The binder covers a patch of an ArsR/SmtB family transcription factor from Granulicatella where helices, strands and loops meet, mixing charged side chains with aromatic ones. The binder is a nanobody, numbered sequentially along its chain rather than by an antibody scheme.

Target sequence: MNQKQSQNDQMQKETIFQESELWLQMSQLFKVFGDVTRLKIIALLYEKQEMTVEEIVSFMEMEQSAISHQLRKLKSNRIVKSRKVGKYVWYSLDDSHVLSLYRMALEHSKENFKK

Starting nanobody: EVQLQASGGGLVQAGGSLRLSCAASRSISSINRMGWYRQAPGKQRELVASIWSDGQTFYPDSVKGRFAISRDNAENTVYLQMNSLKPEDTAVYYCNTVLGRGRDFWGQGTQVTVSS

Co-folded model of the target and the binder:
């Protein structure tokens, strides 16, 4: 019946797009991920696991204020987390999902460089 | 759950050298990052060297070019070679590691005194 088919199509569409705030949050996550400077910071934390701000600054060879700005943006989007020990702030990737996202993006990108 | 033992401190004249050792109670091959810190009287503890399992290192400007950190996984030991020592390097030196999940482990300190 056309009405029953239309209701199933509408219900399926509503299920896919449930939680409009979820889609905004996911969009923001990818926008924050999609920056070369932030990807390099993520790559450092993926390989080094945990680093102080001074260590990140040294490896990135950028000004500390610029790195601090990027780390705050990454933290506010739950891509990295931090903890304070004495006068040092330590950063790491927030959870296993962030690790997986980075790894899959890296693997996909490397396929374009196969010989 | 790792115990760290720092040793090799002592009294040395300015311009001299010392080599500090940090022995671990278990294999360090699974420990990605080891570090050396120092604390002078009345000051906060400060990082002076880091080393990762891939051999990359970090030094703050105050010691860059004078200090060298190394690790020996077979001996479960991290070293700090300190050259061209200055009276400002006088401090208690500590080694540390992080095992993940925010677990920091610190060794007992070793005193380094540099006389003018």
């Amino acid at each position: 019946m056309n009405q029953k088919q239309s209701q199933n199509d509408q219900m399926q569409k509503e299920t896919i797009f449930q939680e409009s705030e979820l889609w905004l949050q996911m969009s923001q996550l990818f926008k924050v991920f999609g920056d070369v400077t932030r990807l390099k910071i993520i790559a450092l934390l993926y390989e080094k696991q945990e680093m102080t701000v001074e260590e990140i600054v040294s490896f990135m060879e950028m000004e500390q204020s610029a790195i601090s700005h990027q780390l705050r943006k990454l933290k506010s989007n739950r891509i990295v987390k931090s903890r304070k020990v004495g006068k040092y702030v330590w950063y790491s990737l927030d959870d296993s999902h962030v690790l997986s996202l980075y790894r899959m993006a890296l693997e996909h990108s490397k396929e374009n460089f196969k010989k | 759950e790792v115990q760290l033992q720092a040793s090799g401190g002592g009294l040395v004249q300015a311009g001299g050298s010392l080599r500090l050792s940090c022995a671990a109670s278990r294999s360090i091959s699974s420990i990605n990052r080891m570090g050396w810190y120092r604390q002078a009287p009345g000051k906060q503890r400060e990082l002076v060297a880091s080393i990762w399992s891939d051999g990359q290192t970090f030094y703050p400007d105050s010691v860059k070019g004078r200090f060298a950190i190394s690790r020996d996984n077979a001996e479960n030991t991290v070293y700090l070679q300190m050259n061209s020592l200055k009276p400002e390097d006088t401090a208690v030196y500590y080694c540390n590691t992080v095992l993940g999940r925010g677990r920091d482990f610190w060794g007992q300190g070793t005193q380094v005194t540099v006389s003018s």

At the start, the nanobody's CDR2 lies against the target's helical residues K48, E54, E55, S58 and F59. CDR1 reaches target K48, Q49, E55 and W90, the framework rests on target K87 and Y88, and CDR3 meets target R83. All structures and effects on binding here come from computation, not experiment. Each design is made from the best so far, the incumbent, and compared with it. Mutations always refer to the binder.

Design 1. Does Q56->D in CDR2 sacrifice binding strength?

Result: No, predicted strength improves, and this becomes the incumbent. Q56 hydrogen-bonds to target K48 and rests against target F59. Aspartate packs against both and forms a salt bridge with the lysine, so the added charge pairing probably explains the gain.

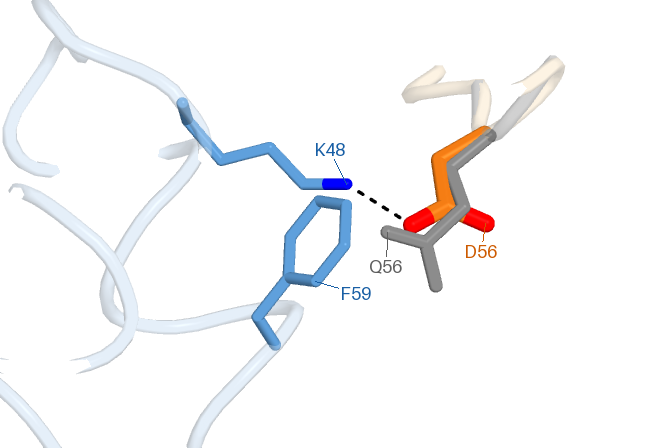
Q56->D beside target K48 and F59, with the old side chain gray, the new one orange and target residues blue. Only one of the repeated predictions is pictured each time, with dashes for its possible hydrogen bonds; a bond that most other predictions lack is treated as absent in the text.

Design 2. Does F58->Y in CDR2 favour binding or disfavour it?

Result: It strongly disfavours predicted binding and is dropped. F58 lies against target E54, E55 and S58, whereas the tyrosine variant cannot be placed reliably. The only addition is a hydroxyl, which may not fit against this helix.

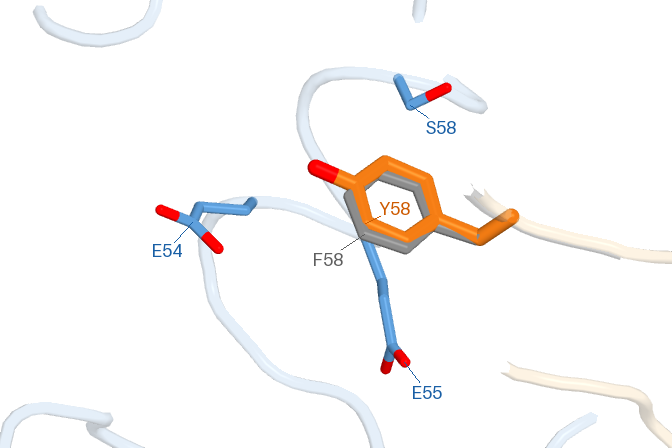
F58->Y overlaid on the earlier pose, with target E54, E55 and S58.

Design 3. Hypothetically, would G102->D in CDR3 make this binder worse or better?

Result: Neither, by prediction, so the incumbent stays. The glycine backbone hydrogen-bonds to target R83, while aspartate only grazes that arginine. Opposite charges near each other do not guarantee a salt bridge.

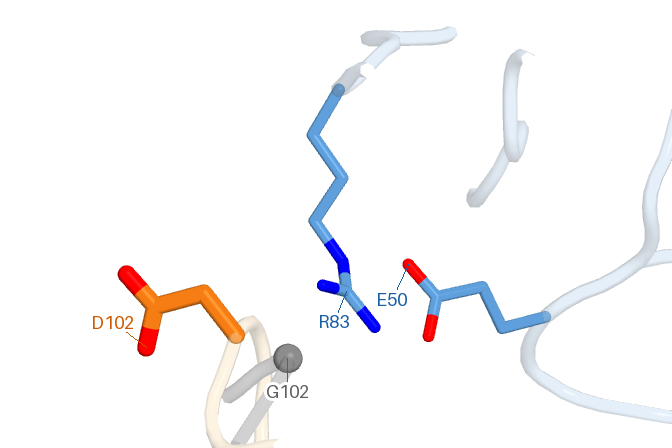
G102->D with target E50 and R83.

Design 4. Does R33->K + D54->I + F58->V + D104->L, spanning all three CDRs, sacrifice binding strength?

Result: Yes, much predicted strength is lost, and the set is discarded. In the incumbent, R33, D54 and D104 form salt bridges with target E55, K48 and R83 respectively, and F58 covers the helix. The variant has no dependable pose. Removing two acids and a ring could be costly, but no single mutation can be blamed.

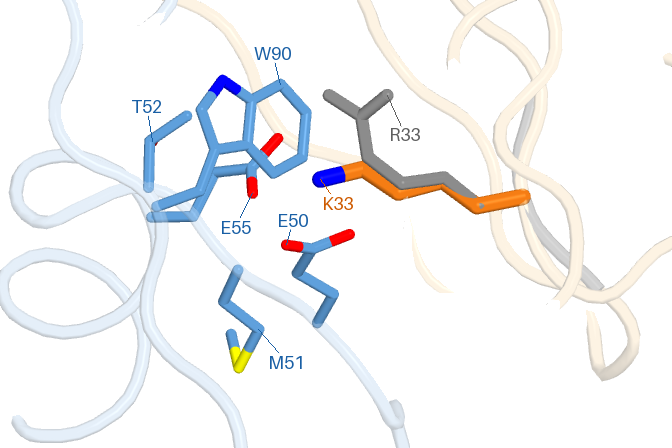
R33->K overlaid on the earlier pose, with target E50, M51, T52, E55 and W90.

Design 5. Is binding favoured or disfavoured by W52->F in CDR2?

Result: Heavily disfavoured in the model, so W52 stays. Tryptophan spans target K48, M51, E55 and F59, and with phenylalanine no convincing complex emerges. The smaller ring probably cannot cover the same surface.

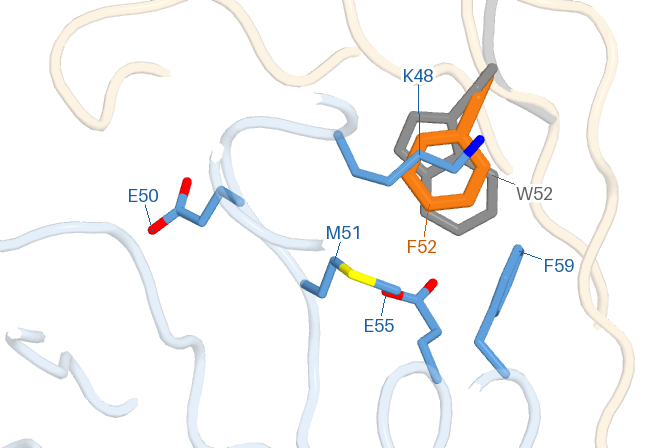
W52->F overlaid on the earlier pose, with target K48, M51, E55 and F59.

Design 6. Would G102->A in CDR3 make the nanobody worse at binding or better?

Result: Better, as computed, and A102 joins D56 in the incumbent. The glycine's backbone hydrogen bond to target R83 disappears, and alanine makes no lasting contact. Elsewhere, binder D104 loses its salt bridge to R83, while binder V98 gains packing against target E50. These contacts do not readily explain the gain; alanine may restrict the loop to a more useful shape.

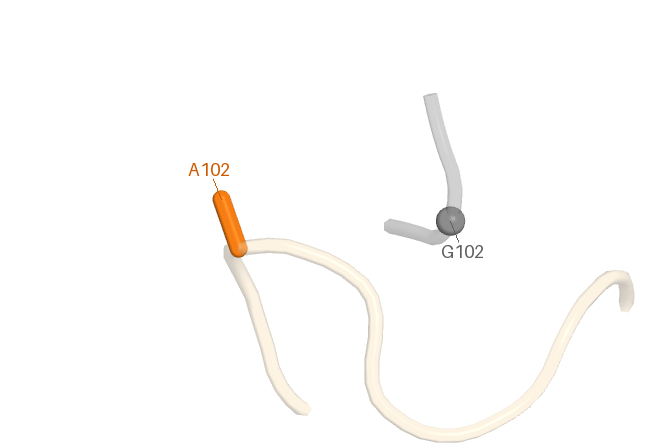
G102->A, with the old binder overlaid on the new pose.

Design 7. Does T57->K in CDR2 cost binding strength?

Result: Yes, predicted strength falls, and threonine is kept. Both side chains merely brush target F59, so the contacts leave the loss unexplained.

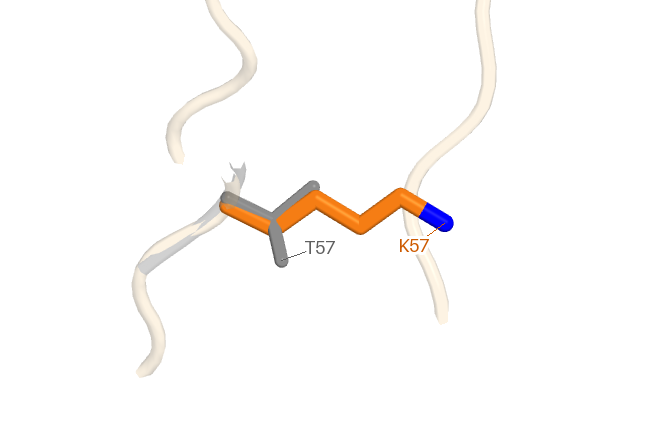
A close-up of T57->K.

Design 8. Does F58->I in CDR2 favour binding or disfavour it?

Result: It sharply disfavours modelled binding and is set aside. The phenyl ring's packing on target E54, E55 and S58 gives way to an uncertain placement. Isoleucine is hydrophobic but branched, which suggests that shape matters here as well as greasiness.

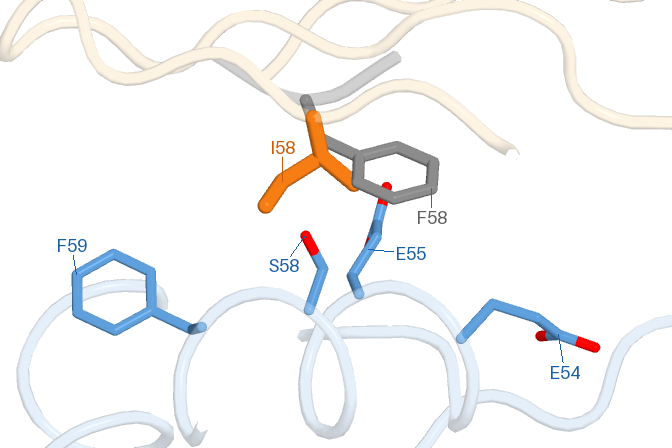
F58->I with target E54, E55, S58 and F59.

Design 9. Hypothetically, would W52->Y + V98->D + L99->Q + R101->Y, in CDR2 and CDR3, make binding worse or better?

Result: Far worse, by prediction, and the incumbent stands. Besides its packing, the incumbent's W52 hydrogen-bonds to the backbone of target K48. V98 touches target E50, R101 forms a salt bridge with it, and L99 lies on target V85 and W90. The variant cannot be positioned with confidence. Losing the tryptophan is a plausible cause, given design 5, though it is not isolated here.

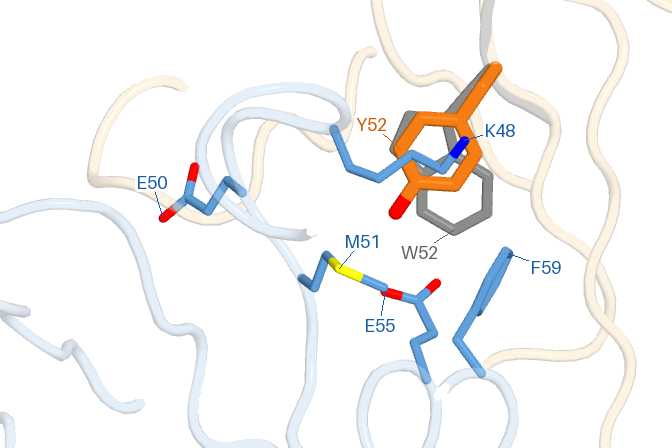
W52->Y overlaid on the earlier pose, with target K48, M51, E55 and F59.

Design 10. Does N32->S + R33->Q + F58->L + L99->Y, across the three CDRs, sacrifice binding strength?

Result: Yes, a great deal in the model, and none of it is kept. N32 hydrogen-bonds to the backbone of target K48, and R33 pairs with target E55 while leaning on target W90. Serine is shorter, glutamine is uncharged, and the packing residues F58 and L99 change too. No reliable pose remains to show which loss matters most.

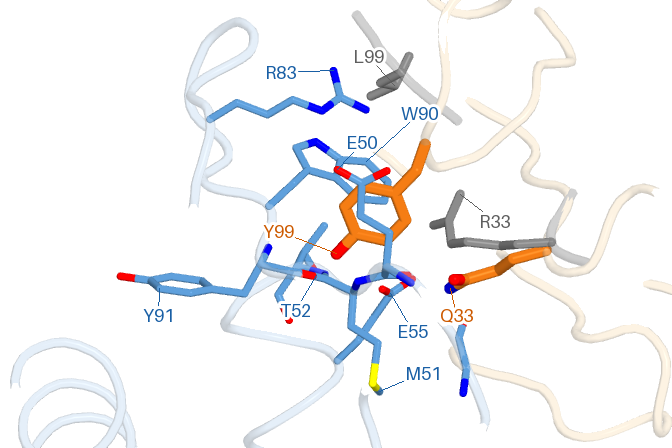
L99->Y + R33->Q overlaid on the earlier pose, with target residues including E55, R83 and W90.

Design 11. Does G100->L in CDR3 favour binding or disfavour it?

Result: Neither, it seems from the prediction, so glycine remains. Its backbone hydrogen bond to target R83 becomes a glancing touch with leucine, while framework Q44 gains contact with target K87. The larger side chain apparently finds little to pack against.

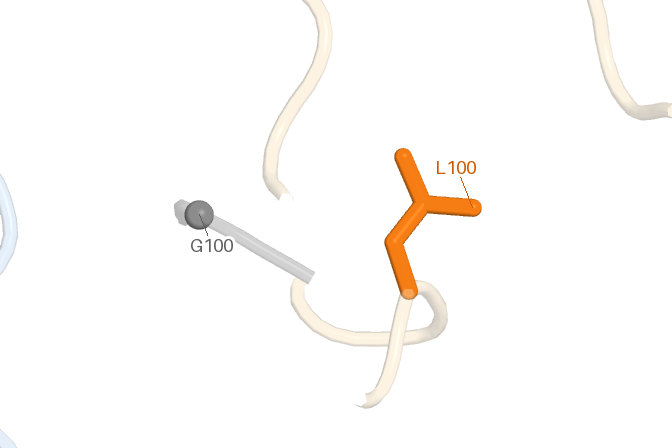
G100->L, with the old binder overlaid on the new pose.

Design 12. Would S50->Y + D56->I + F58->D + G100->H, in CDR2 and CDR3, make this binder worse or better?

Result: Much worse, as computed, and the set is rejected. The incumbent has hydrogen bonds from S50 to target E55 and from the G100 backbone to target R83, plus the D56 salt bridge to target K48. The variant finds no trustworthy placement. An acid at binder position 58 might be repelled by target E54 and E55, but that is only one possible cause.

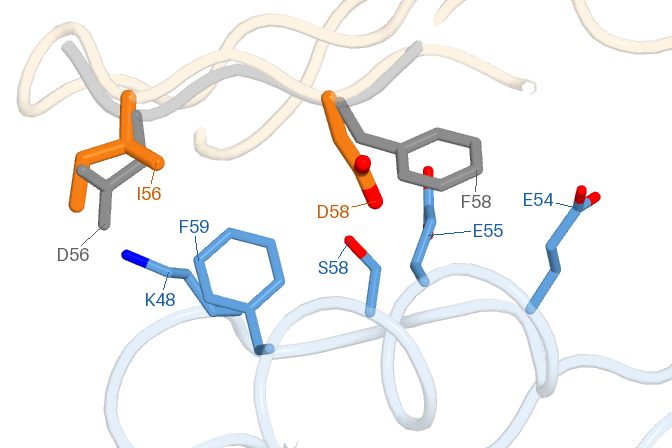
F58->D + D56->I overlaid on the earlier pose, with target K48, E54, E55, S58 and F59.

Design 13. Is binding strength sacrificed by R33->G + D54->F + F58->L + V98->M, across the three CDRs?

Result: Yes, predicted strength drops steeply, and the incumbent holds. The charges that pair with target E55 and K48 are both removed, and the side chains lying on the helix and on target E50 are replaced. The complex becomes too uncertain to read, and the effects cannot be separated.

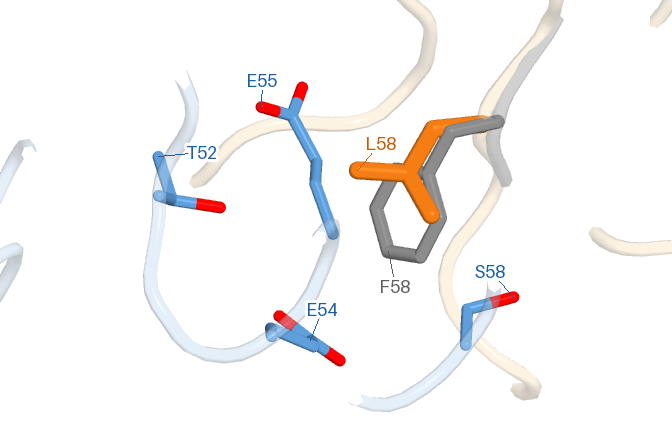
F58->L overlaid on the earlier pose, with target T52, E54, E55 and S58.

Design 14. Does F58->H in CDR2 favour binding or disfavour it?

Result: It greatly disfavours predicted binding, so F58 stays. Histidine offers a flat ring, yet yields no credible pose to replace the packing on target E54, E55 and S58. Taken with tyrosine and isoleucine, this suggests that the site prefers a nonpolar ring of phenylalanine's size.

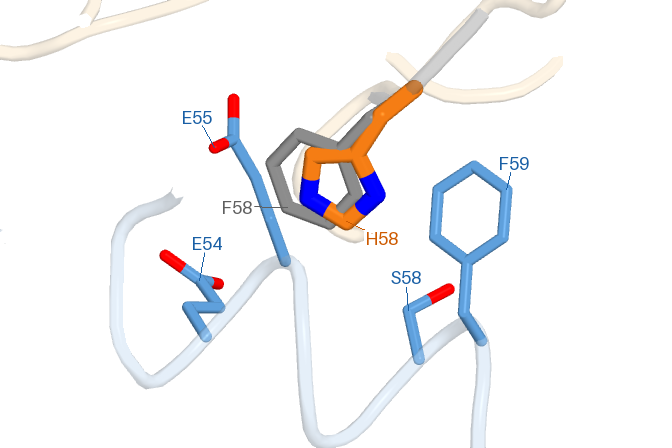
F58->H overlaid on the earlier pose, with target E54, E55, S58 and F59.

Design 15. Hypothetically, would W52->H + F58->I + L99->F + R101->W, in CDR2 and CDR3, make binding worse or better?

Result: Far worse in the model, and the set is dropped. W52 and F58, which both press on target E55 and its neighbours, are replaced together, and no settled pose results. F58->I is already damaging alone, and the new CDR3 aromatics do not rescue this combination.

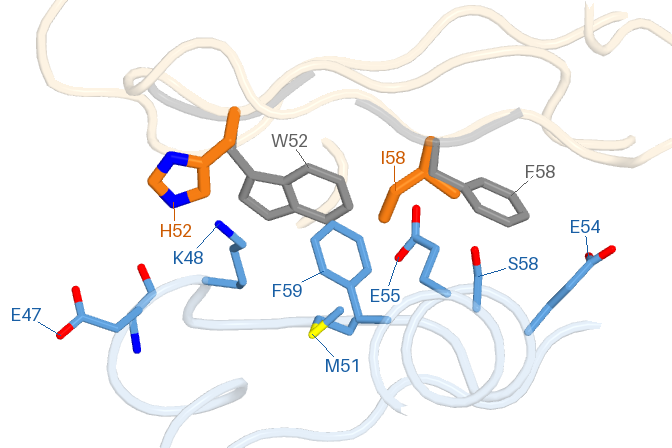
W52->H + F58->I overlaid on the earlier pose, with target K48, M51, E54, E55, S58 and F59.

Design 16. Does S50->A in CDR2 sacrifice binding strength?

Result: Yes, predicted strength is sacrificed, and serine is retained. S50 hydrogen-bonds to target E55, which alanine hardly reaches. Since alanine lacks only the hydroxyl, that bond probably contributes.

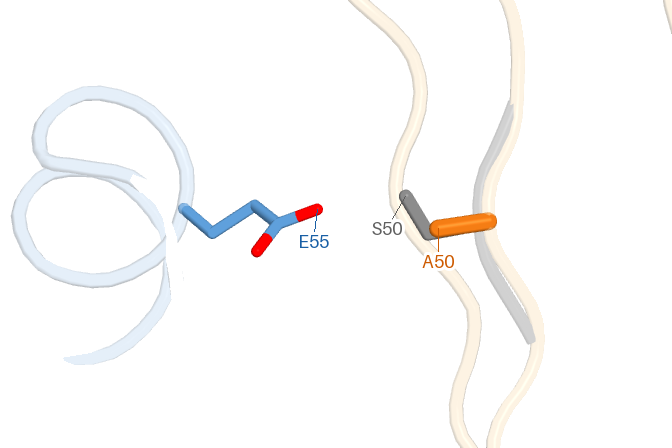
S50->A with target E55.

Design 17. Is binding favoured or disfavoured by G100->Q in CDR3?

Result: Neither, as far as the model shows, and the incumbent is unchanged. The backbone hydrogen bond to target R83 goes, glutamine skims target Q49, and binder Q44 again picks up target K87. As with leucine, the position seems to tolerate a side chain without profiting from it.

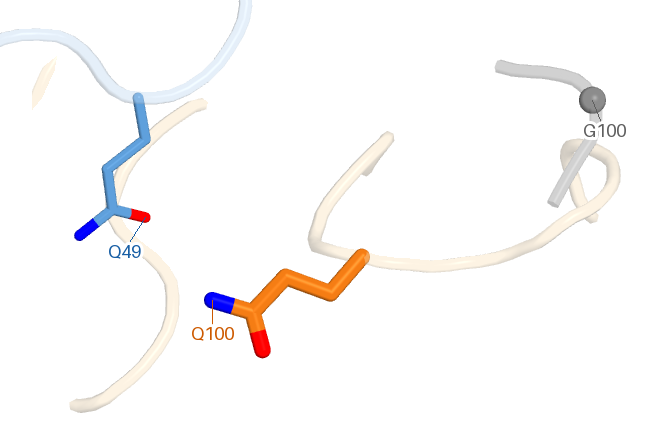
G100->Q near target Q49, with the old binder overlaid on the new pose.

Design 18. Would M34->V + V98->N + L99->Q + R101->F, in CDR1 and CDR3, make this binder worse or better?

Result: Better, by prediction, and all four mutations enter the incumbent. Binder position 34 has no steady contact before or after. Position 98 shifts its packing from target E50 to target W90. L99 gives up target V85 and W90 and a backbone hydrogen bond to target R83, leaving Q99 just brushing target Q49. R101 pairs with target E50 but sits close to the like-charged R83, whereas F101 holds no stable contact.

Relief of repulsion is a doubtful explanation, because binder R103 now packs against R83 and brings a positive charge close again. CDR3 may simply settle differently, and no one mutation can take the credit.

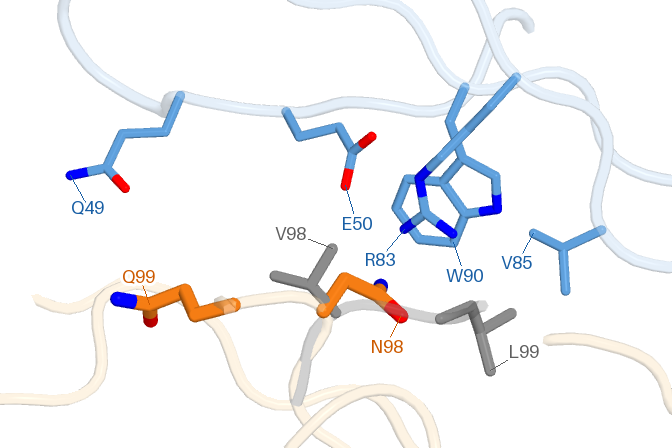
V98->N + L99->Q with target Q49, E50, R83, V85 and W90.

The best design overall is design 18, carrying M34->V + Q56->D + V98->N + L99->Q + R101->F + G102->A. Its predicted binding is far better than that of the start, and its interface is modelled with confidence.

Final nanobody: EVQLQASGGGLVQAGGSLRLSCAASRSISSINRVGWYRQAPGKQRELVASIWSDGDTFYPDSVKGRFAISRDNAENTVYLQMNSLKPEDTAVYYCNTNQGFARDFWGQGTQVTVSS

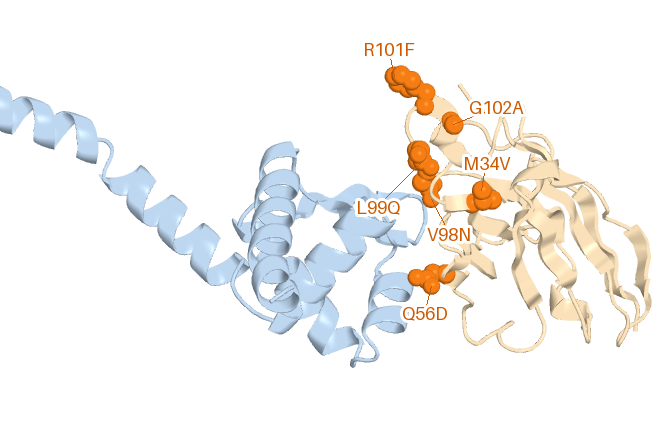
The whole final complex, with the target pale blue, the binder pale orange and side chains that differ from the start as orange spheres.

The predictions favour a binder anchored by two CDR2 aromatics: tryptophan at 52, across target K48, M51, E55 and F59, and phenylalanine at 58, on target E54, E55 and S58. Every design that replaces either fares far worse, even with a close chemical relative.

Around those rings, the predictions favour polar partners for the target's charges. Single mutations support aspartate at 56 for target K48 and the serine hydroxyl at 50 for target E55. The salt bridges from binder R33 and D54 and the hydrogen bond from binder N32 persist, though these positions are never tested alone. In the final framework, L47 rests on target Y88 and E46 pairs with target K87.

CDR3 leaves more freedom. Alanine is favoured at 102, position 100 accepts leucine or glutamine without gain, and N98, Q99 and F101 are supported only as a group with V34. The changes to avoid, on these predictions, are lysine at 57, loss of the hydroxyl at 50 and, above all, replacement of W52 or F58.